The surface this antibody covers on small nuclear ribonucleoprotein Sm D2 is built mostly from strands, with hydrophobic side chains lying among charged ones. The binder is an Fv, made of heavy-chain (HC) and light-chain (LC) variable domains.

Target: MSRPMEEEGSKNEEEEFNTGPLSVLMMSVKNNTQVLINCRNNKKLLGRVRAFDRHCNMVLENVREMWTEVPKTGKGKKKAMPVNKDRFISKMFLRGDSVIIVLRNPK

Starting design: VH: EVQLVQSGAEVKKPGESLKISCKGSGYTLLRSFIGWVRQMPGKGLEWMGLIVLLLNDIEYSPSFQGQVTISADKSITTAYLQWSSLKASDTAMYYCARTQSDSYGYYASWGQGTLVTVSS VL: DIVMTQTPLSSPVTLGQPASISCRSSQSVSYGGGNTFLSWLQQRPGQPPRLLIYELSNRYSGVPDRFSGSGAGTDFTLKISRVEAEDVGVYYCMQTFQSPYTFGGGTKVEIK

Modelled complex:
């Protein structure tokens, strides 16, 4: 009577990331595909996940950062319309505590 | 302000191994992009690769892939550059540098450099 | 790989006179007319590199206002309005738009 020894940590962690709540991040890493991330600062990030941890700290690549601004106007002027802004970030670290939601962006 | 402190100068023979270090402090360093840059005697700067310590995320320049190993010990906020078998052509000054805070796109802070001399 | 080409290789300058250093990238280092991932570094003799300019034209903290960066398309310029003795050294442009990150070959500024 014997059973094979299981590798601790690495196998269980991979299964958790493949099937658990972080699977959207793992799929981005494995398939080199984009995700859309809503952040607490009202910015959206469209990019590929290079690495992440269980706290949703992540390194993102080829990121399009998107947000809107409302220009300030003087007294007596009509309200300005929101202006869409974006910029490119080739690589960035994103703190997990800044993440509201992560969505797939399938091709 | 984050200061990067590199290990001291090394004099080695071809075929020997070597591991040099770049130490900083603070949780912000763990989230920074730490780059390694080579400067051969009398020559310009060459980007070798980078690491994010917290995630152990490593990227190599294709020119240095397989030539060196970049690694880290995040418990002491230290990045490493190592060779398994030094060549005379590895004689150079090696710098580490980091991005400002959690951002990317420029190297704001530089270590003092580690001179590596490889000669018979 | 994005090739960064600097000219001149050497720029001897009379103290107090301007210096102009050019850098050209082999392809765009900016996001569709947005931010440009081009930096300028100074390396004084015997010292590590020092950041001068980031994202094309922004002076890093503590950099004197005699240093300015500009550019259009793939052509970039670092200007020193009045060269001082402490400005002797080698200047590098660097792109961090696309891996591998690359430097120009360097421009030596020296007092004649």
């Amino acid at each position: 009577m014997s059973r094979p020894m299981e590798e601790e940590g690495s196998k269980n962690e991979e299964e958790e990331f493949n099937t658990g709540p972080l699977s959207v991040l793992m799929m981005s890493v494995k398939n080199n595909t984009q995700v859309l991330i809503n952040c607490r600062n009202n910015k959206k990030l469209l990019g590929r996940v290079r690495a992440f941890d269980r706290h949703c700290n992540m390194v993102l690549e080829n990121v399009r950062e998107m947000w809107t601004e409302v220009p300030k106007t003087g007294k007596g002027k009509k309200k300005a319309m929101p202006v869409n802004k974006d910029r490119f970030i080739s690589k960035m670290f994103l703190r997990g505590d800044s993440v509201i939601i992560v969505l797939r962006n399938p091709k | 302000e984050v200061q990067l402190v590199q290990s001291g100068a090394e004099v080695k023979k071809p075929g020997e191994s070597l591991k040099i270090s770049c130490k900083g402090s603070g949780y912000t360093l763990l989230r920074s992009f730490i780059g390694w840059v080579r400067q051969m005697p009398g020559k310009g700067l060459e980007w070798m690769g980078l690491i994010v310590l917290l995630l152990n995320d490593i990227e190599y320049s294709p020119s240095f892939q397989g030539q060196v190993t970049i690694s880290a010990d995040k418990s002491i906020t230290t990045a490493y550059l190592q060779w398994s078998s030094l060549k005379a052509s590895d004689t150079a000054m090696y710098y580490c540098a980091r991005t400002q805070s959690d951002s990317y796109g420029y190297y704001a802070s530089w270590g003092q450099g580690t001179l590596v001399t490889v000669s018979s | 790989d994005i090739v960064m080409t600097q000219t001149p290789l050497s720029s001897p300058v009379t103290l107090g006179q301007p210096a102009s250093i050019s850098c050209r990238s082999s392809q765009s280092v900016s996001y569709g007319g947005g931010n440009t991932f081009l930096s300028w570094l100074q390396q004084r003799p015997g010292q590590p590199p020092r950041l001068l300019i980031y994202e094309l034209s922004n002076r890093y903290s503590g950099v004197p206002d005699r240093f300015s960066g500009s550019g259009a398309g793939t052509d970039f310029t670092l200007k020193i309005s009045r060269v001082e003795a402490e400005d002797v050294g080698v200047y590098y442009c660097m792109q961090t738009f696309q891996s591998p990150y690359t430097f120009g070959g360097g421009t030596k500024v020296e007092i004649k």

All structures and effects on binding here are computed, and none has been tested by experiment. Numbering runs sequentially along each chain, without an antibody numbering scheme. Binder residues carry HC or LC, and unprefixed residues belong to the target.

## Design 1: Three changes of charge

HC Arg31 rests against Phe93 and the like-charged Arg95. HC Asp102 grazes Phe93, and LC Tyr101 grazes Ser90 and Lys91. Do HC R31E, HC D102S and LC Y101E leave binding better or worse?

Prediction: Better, and this becomes the working design. HC Glu31 forms a salt bridge with Arg95, LC Glu101 forms one with Lys91, and HC Ser102 hydrogen-bonds to the backbone of Phe93. HC Phe33 loses Phe93 and LC Tyr31 loses Asp86. Better charge matching probably helps, though no single edit can take the credit.

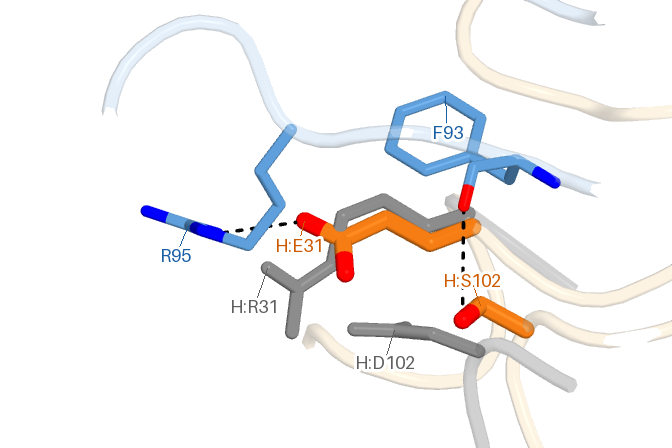
HC R31E and HC D102S beside Phe93 and Arg95, with old side chains gray, new ones orange and target residues blue. Dashes in these pictures mark polar contacts in a single prediction; a bond that most other predictions lack is treated as absent in the text.

## Design 2: Aspartate to tyrosine

HC Asp57 lies against Arg50, Ala51 and Val59, making a salt bridge to the arginine. Where does HC D57Y belong: stronger binder, weaker binder or no change?

Prediction: Stronger binder, so the edit joins the working design. Tyrosine keeps the same neighbors without the salt bridge. HC Glu59 now packs against Lys91, although it also nears the like-charged Glu61. An uncharged ring plausibly covers this partly hydrophobic patch better than a carboxylate does.

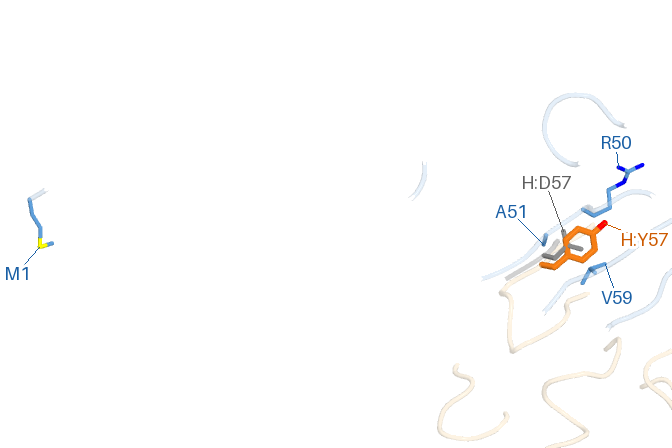
HC D57Y with Arg50, Ala51 and Val59.

## Design 3: Glutamate to isoleucine

LC Glu101 pairs with the charge of Lys91. Does the LC E101I variant bind more tightly than the working design?

Prediction: No, far less tightly. The binder adopts a different pose, with the isoleucine against Phe93. A branched hydrocarbon may be ill suited to the polar spot beside Lys91, favoring another arrangement.

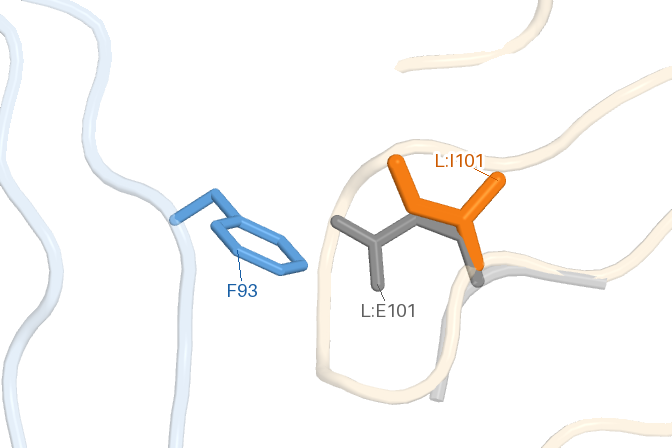
LC E101I near Phe93, with the old binder laid onto the new pose.

## Design 4: Isoleucine, phenylalanine and proline

HC Val52 touches Val59 and Phe93, HC Tyr57 covers Arg50, Ala51 and Val59, and LC Thr96 just reaches Ser90. How do HC V52I, HC Y57F and LC T96P look for binding?

Prediction: Poor; binding deteriorates. HC Phe57 keeps the tyrosine's neighbors and LC Pro96 makes a backbone hydrogen bond to Ser90. However, HC Ile52 and HC Phe33 lose Val59, while Lys91 loses its packing with HC Glu59 and its hydrogen bond with LC Ser99. These losses may explain the decline, but they cannot be pinned on one edit.

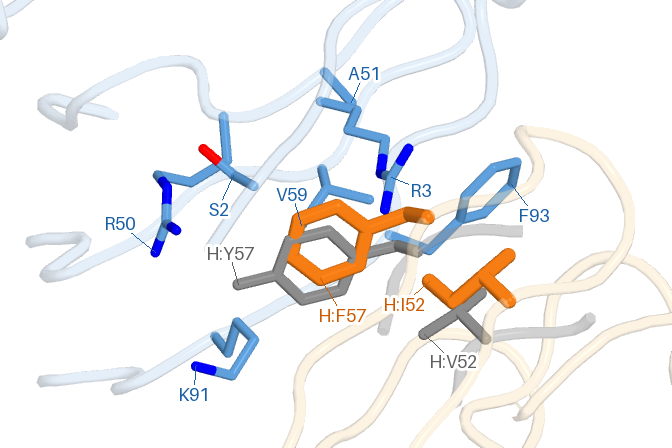
HC Y57F and HC V52I among Arg50, Ala51, Val59, Lys91 and Phe93.

## Design 5: Serine to isoleucine

LC Ser99 hydrogen-bonds to Lys91. So if we introduce LC S99I, does binding go down?

Prediction: Yes, it drops sharply. The pose changes, with isoleucine against Val59, Lys91 and Phe93 and its backbone bonded to that of Lys91. Fresh contacts need not mean a better interface: the original arrangement probably depends on a small, polar residue here.

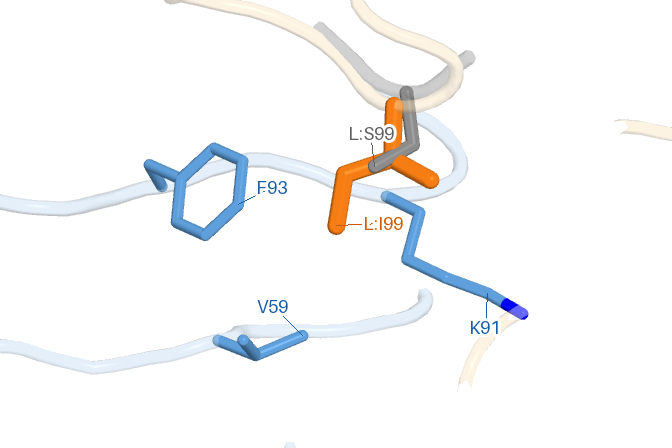
LC S99I with Val59, Lys91 and Phe93, the old binder laid onto the new pose.

## Design 6: Phenylalanine to methionine

LC Phe37 leans on Phe88. Is binding better or worse with LC F37M?

Prediction: Neither; it looks about equal, and the working design stays. Methionine finds no lasting contact, while LC Tyr31 picks up Ser90. This aromatic contact appears dispensable, or at least easily compensated.

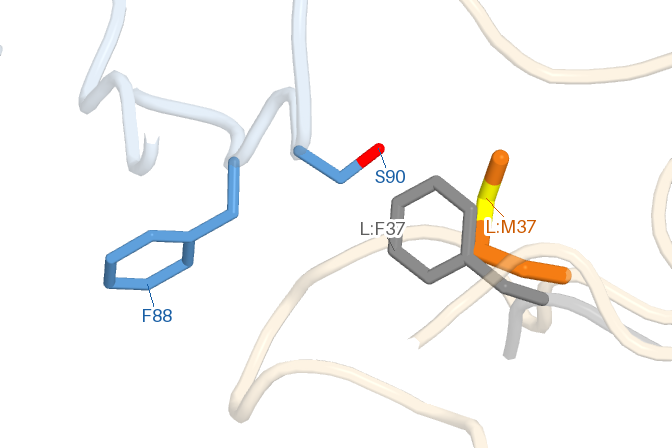
LC F37M near Phe88 and Ser90.

## Design 7: An edit in each heavy-chain loop

HC Glu31 touches Phe93 and bridges to Arg95, HC Val52 sits on Val59 and Phe93, and HC Tyr104 meets Lys91 through packing and a backbone hydrogen bond. Do HC E31V, HC V52Y and HC Y104F make a stronger binder, a weaker one or no change?

Prediction: A much weaker binder. No reliable pose emerges, so there are no contacts to explain why. Losing the charge pair and crowding the valine's site are both possible causes.

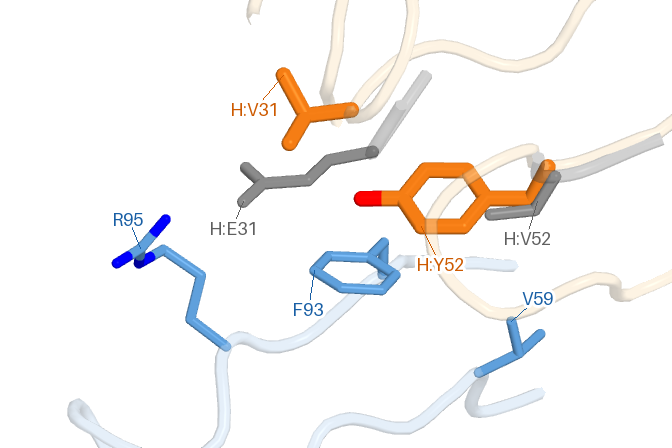
HC V52Y and HC E31V near Val59, Phe93 and Arg95, with the variant laid onto the earlier pose.

## Design 8: Phenylalanine, tryptophan and isoleucine

HC Leu55 nestles among Ala51, Phe52, Asp53, Asn57, Met58 and Phe93. HC Tyr104 lies along Lys91, and LC Asn35 brushes Arg87. With HC L55F, HC Y104W and LC N35I, does the antibody bind more tightly?

Prediction: No, far less tightly, and its placement becomes uncertain. Phenylalanine may be too bulky for the leucine's niche, though the other edits could also be responsible.

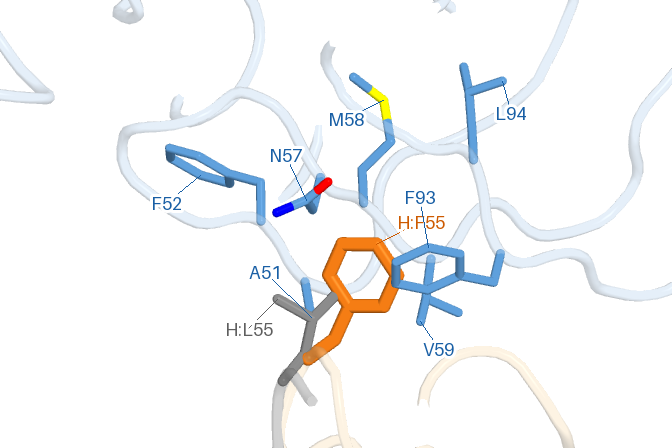
HC L55F among Ala51, Phe52, Asn57, Met58 and Phe93, with the variant laid onto the earlier pose.

## Design 9: Three larger side chains

HC Val52 contacts Val59 and Phe93, HC Ser103 skims Arg87, Ile89, Lys91 and Met92, and LC Phe97 rests on Phe88. How do HC V52W, HC S103L and LC F97Y look?

Prediction: Very poor; binding deteriorates greatly, without a dependable pose. As in design 7, a large ring replaces HC Val52, which suggests limited room there, although neither design isolates that edit.

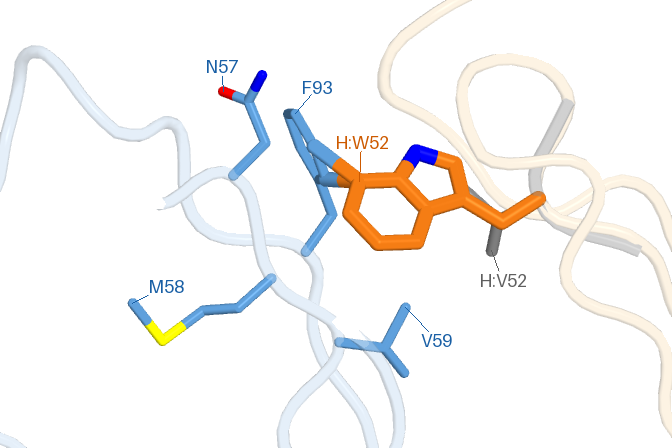
HC V52W beside Asn57, Met58, Val59 and Phe93.

## Design 10: Tyrosine to glutamate

HC Tyr57 spans Ala51, Val59 and the positively charged Arg50. If we introduce HC Y57E, does binding go down?

Prediction: Yes, steeply. Glutamate keeps those neighbors and forms a salt bridge with Arg50, and HC Leu55 gains Val59. HC Glu59 moves away from Glu61 and stops packing against Lys91. Both acids tried at this position pair with Arg50, yet both trail tyrosine. The likely lesson is that this bridge does not repay the cost of stripping water from a carboxylate.

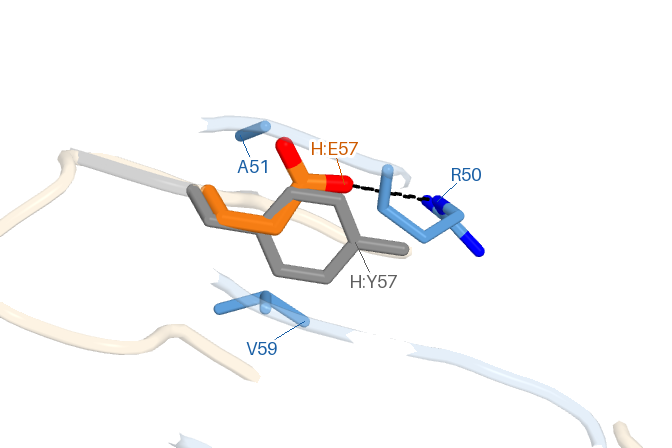
HC Y57E with Arg50, Ala51 and Val59.

## Design 11: Three charged replacements

HC Leu55 fills its niche by Phe52, Met58 and Phe93, HC Tyr104 contacts Lys91, and LC Phe37 contacts Phe88. Do HC L55K, HC Y104D and LC F37R leave binding better or worse?

Prediction: Far worse, with no trustworthy pose to inspect. Burying lysine in the leucine's largely hydrophobic surroundings is a plausible cause, but it is not tested alone.

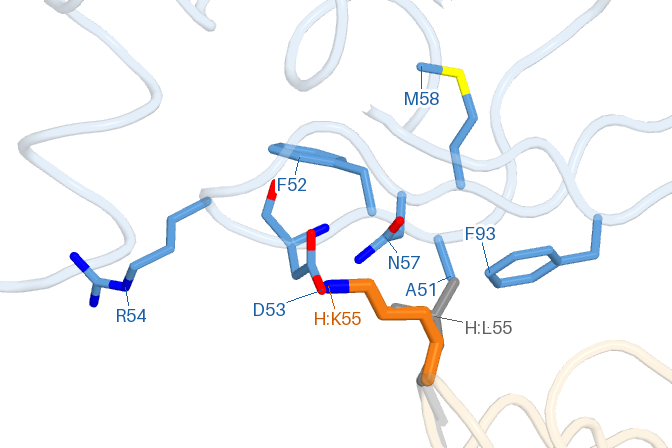
HC L55K among Ala51, Phe52, Asp53, Asn57, Met58 and Phe93, with the variant laid onto the earlier pose.

## Design 12: A glycine and two tyrosines

HC Phe33 presses on Val59, Lys91 and Met92, HC Leu54 on Asn57 and Phe93, and LC Phe97 on Phe88. Which bin takes HC F33G, HC L54Y and LC F97Y: stronger, weaker or unchanged?

Prediction: Weaker by a wide margin, and the binder cannot be placed with confidence. Glycine removes a central ring and could leave a cavity, but either tyrosine may contribute too.

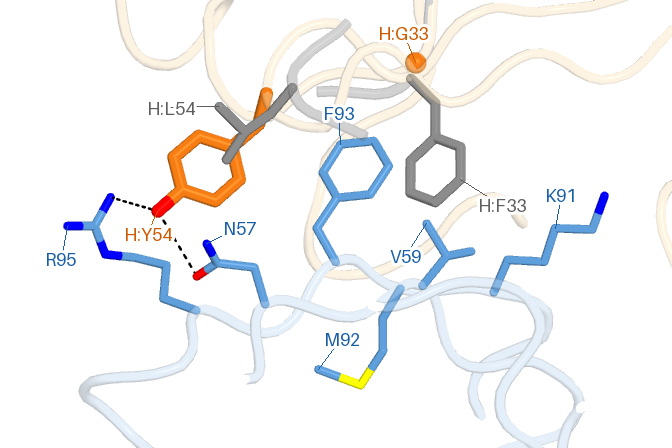
HC L54Y and HC F33G near Asn57, Val59, Lys91, Met92 and Phe93.

## Design 13: Glutamate to aspartate

Return to LC Glu101 and its salt bridge with Lys91. Does the LC E101D variant bind more tightly?

Prediction: No, about as tightly, and glutamate stays. The shorter acid makes no steady contact, so the bridge itself seems optional. The setback in design 3 therefore probably owes more to adding isoleucine than to breaking the bridge.

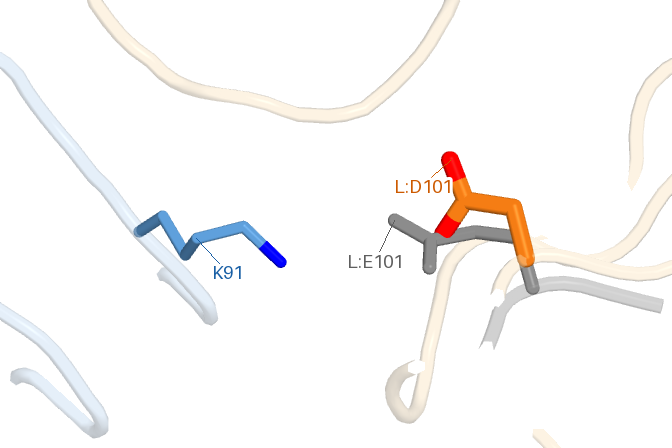
LC E101D beside Lys91.

## Design 14: Glycine, aspartate and glutamine

HC Ser103 lightly touches the strand around Ile89, HC Tyr104 packs and hydrogen-bonds with Lys91, and LC Phe37 meets Phe88. How do HC S103G, HC Y104D and LC F37Q look?

Prediction: Unremarkable, with binding about unchanged, and the edits are not kept. HC Asp104 has no stable partner, while the glycine and glutamine make only glancing contacts. HC Ser102 loses its hydrogen bonds to Phe93 and HC Glu59 its packing against Lys91, while LC Phe97 gains a backbone bond to Ser90. The contacts do not readily explain this tolerance, but it suggests that HC Y104D alone does not account for design 11.

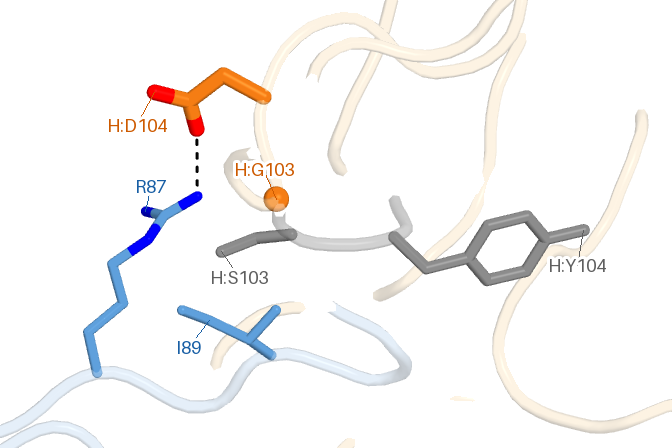
HC Y104D and HC S103G near Arg87 and Ile89, with the old binder laid onto the new pose.

## Design 15: Leucine to serine

HC Leu54 lies against Asn57 and Phe93. So with HC L54S, does binding go down?

Prediction: Yes, it drops. Serine loses Asn57 and scarcely reaches Phe93, so hydrophobic cover over that ring probably matters.

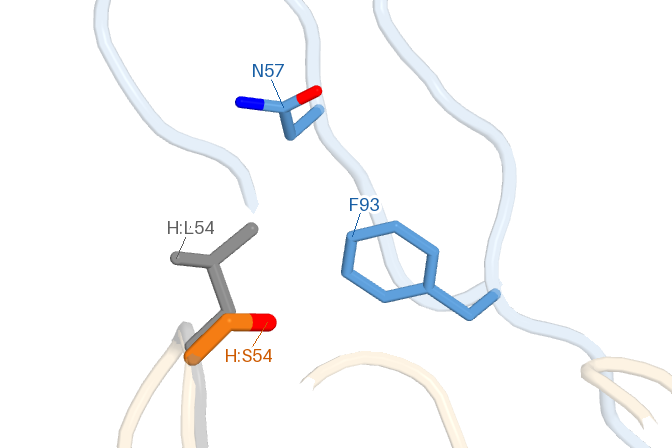
HC L54S with Asn57 and Phe93.

## What the target wants

The best overall is design 2, carrying HC R31E, HC D57Y, HC D102S and LC Y101E. It is predicted to bind far better than the start, with a confidently modeled interface.

Final design: VH: EVQLVQSGAEVKKPGESLKISCKGSGYTLLESFIGWVRQMPGKGLEWMGLIVLLLNYIEYSPSFQGQVTISADKSITTAYLQWSSLKASDTAMYYCARTQSSSYGYYASWGQGTLVTVSS VL: DIVMTQTPLSSPVTLGQPASISCRSSQSVSYGGGNTFLSWLQQRPGQPPRLLIYELSNRYSGVPDRFSGSGAGTDFTLKISRVEAEDVGVYYCMQTFQSPETFGGGTKVEIK

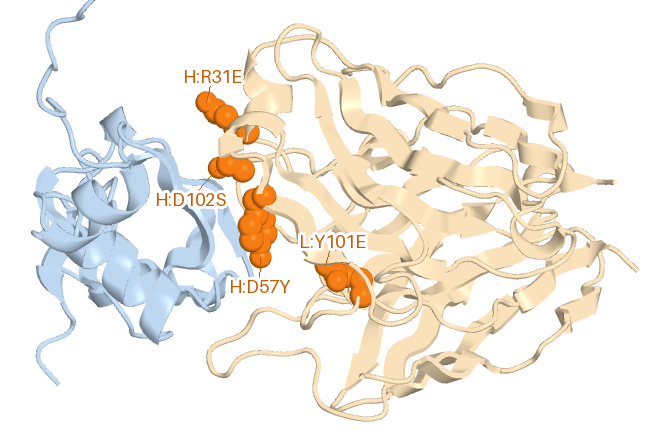
The final complex, with the target pale blue, the binder pale orange and side chains that differ from the start as orange spheres.

The predictions favor hydrophobic cover around Val59 and Phe93, supplied by HC Phe33, HC Val52, HC Leu54 and HC Leu55. Only HC Leu54 is tested alone, but every design altering this group fares worse. Beside them, HC Tyr57 is preferred over either acid, despite the nearby Arg50.

Around that core, the favored design places HC Glu31 at Arg95, HC Ser102 at Phe93, and HC Glu59, LC Ser99 and LC Glu101 around Lys91, with aspartate serving about equally in the last position. LC Phe37 appears replaceable, as do HC Ser103 and HC Tyr104 in one combination. The predictions argue against isoleucine in place of the light chain's polar partners for Lys91 and, less directly, against adding bulk or charge to the hydrophobic core.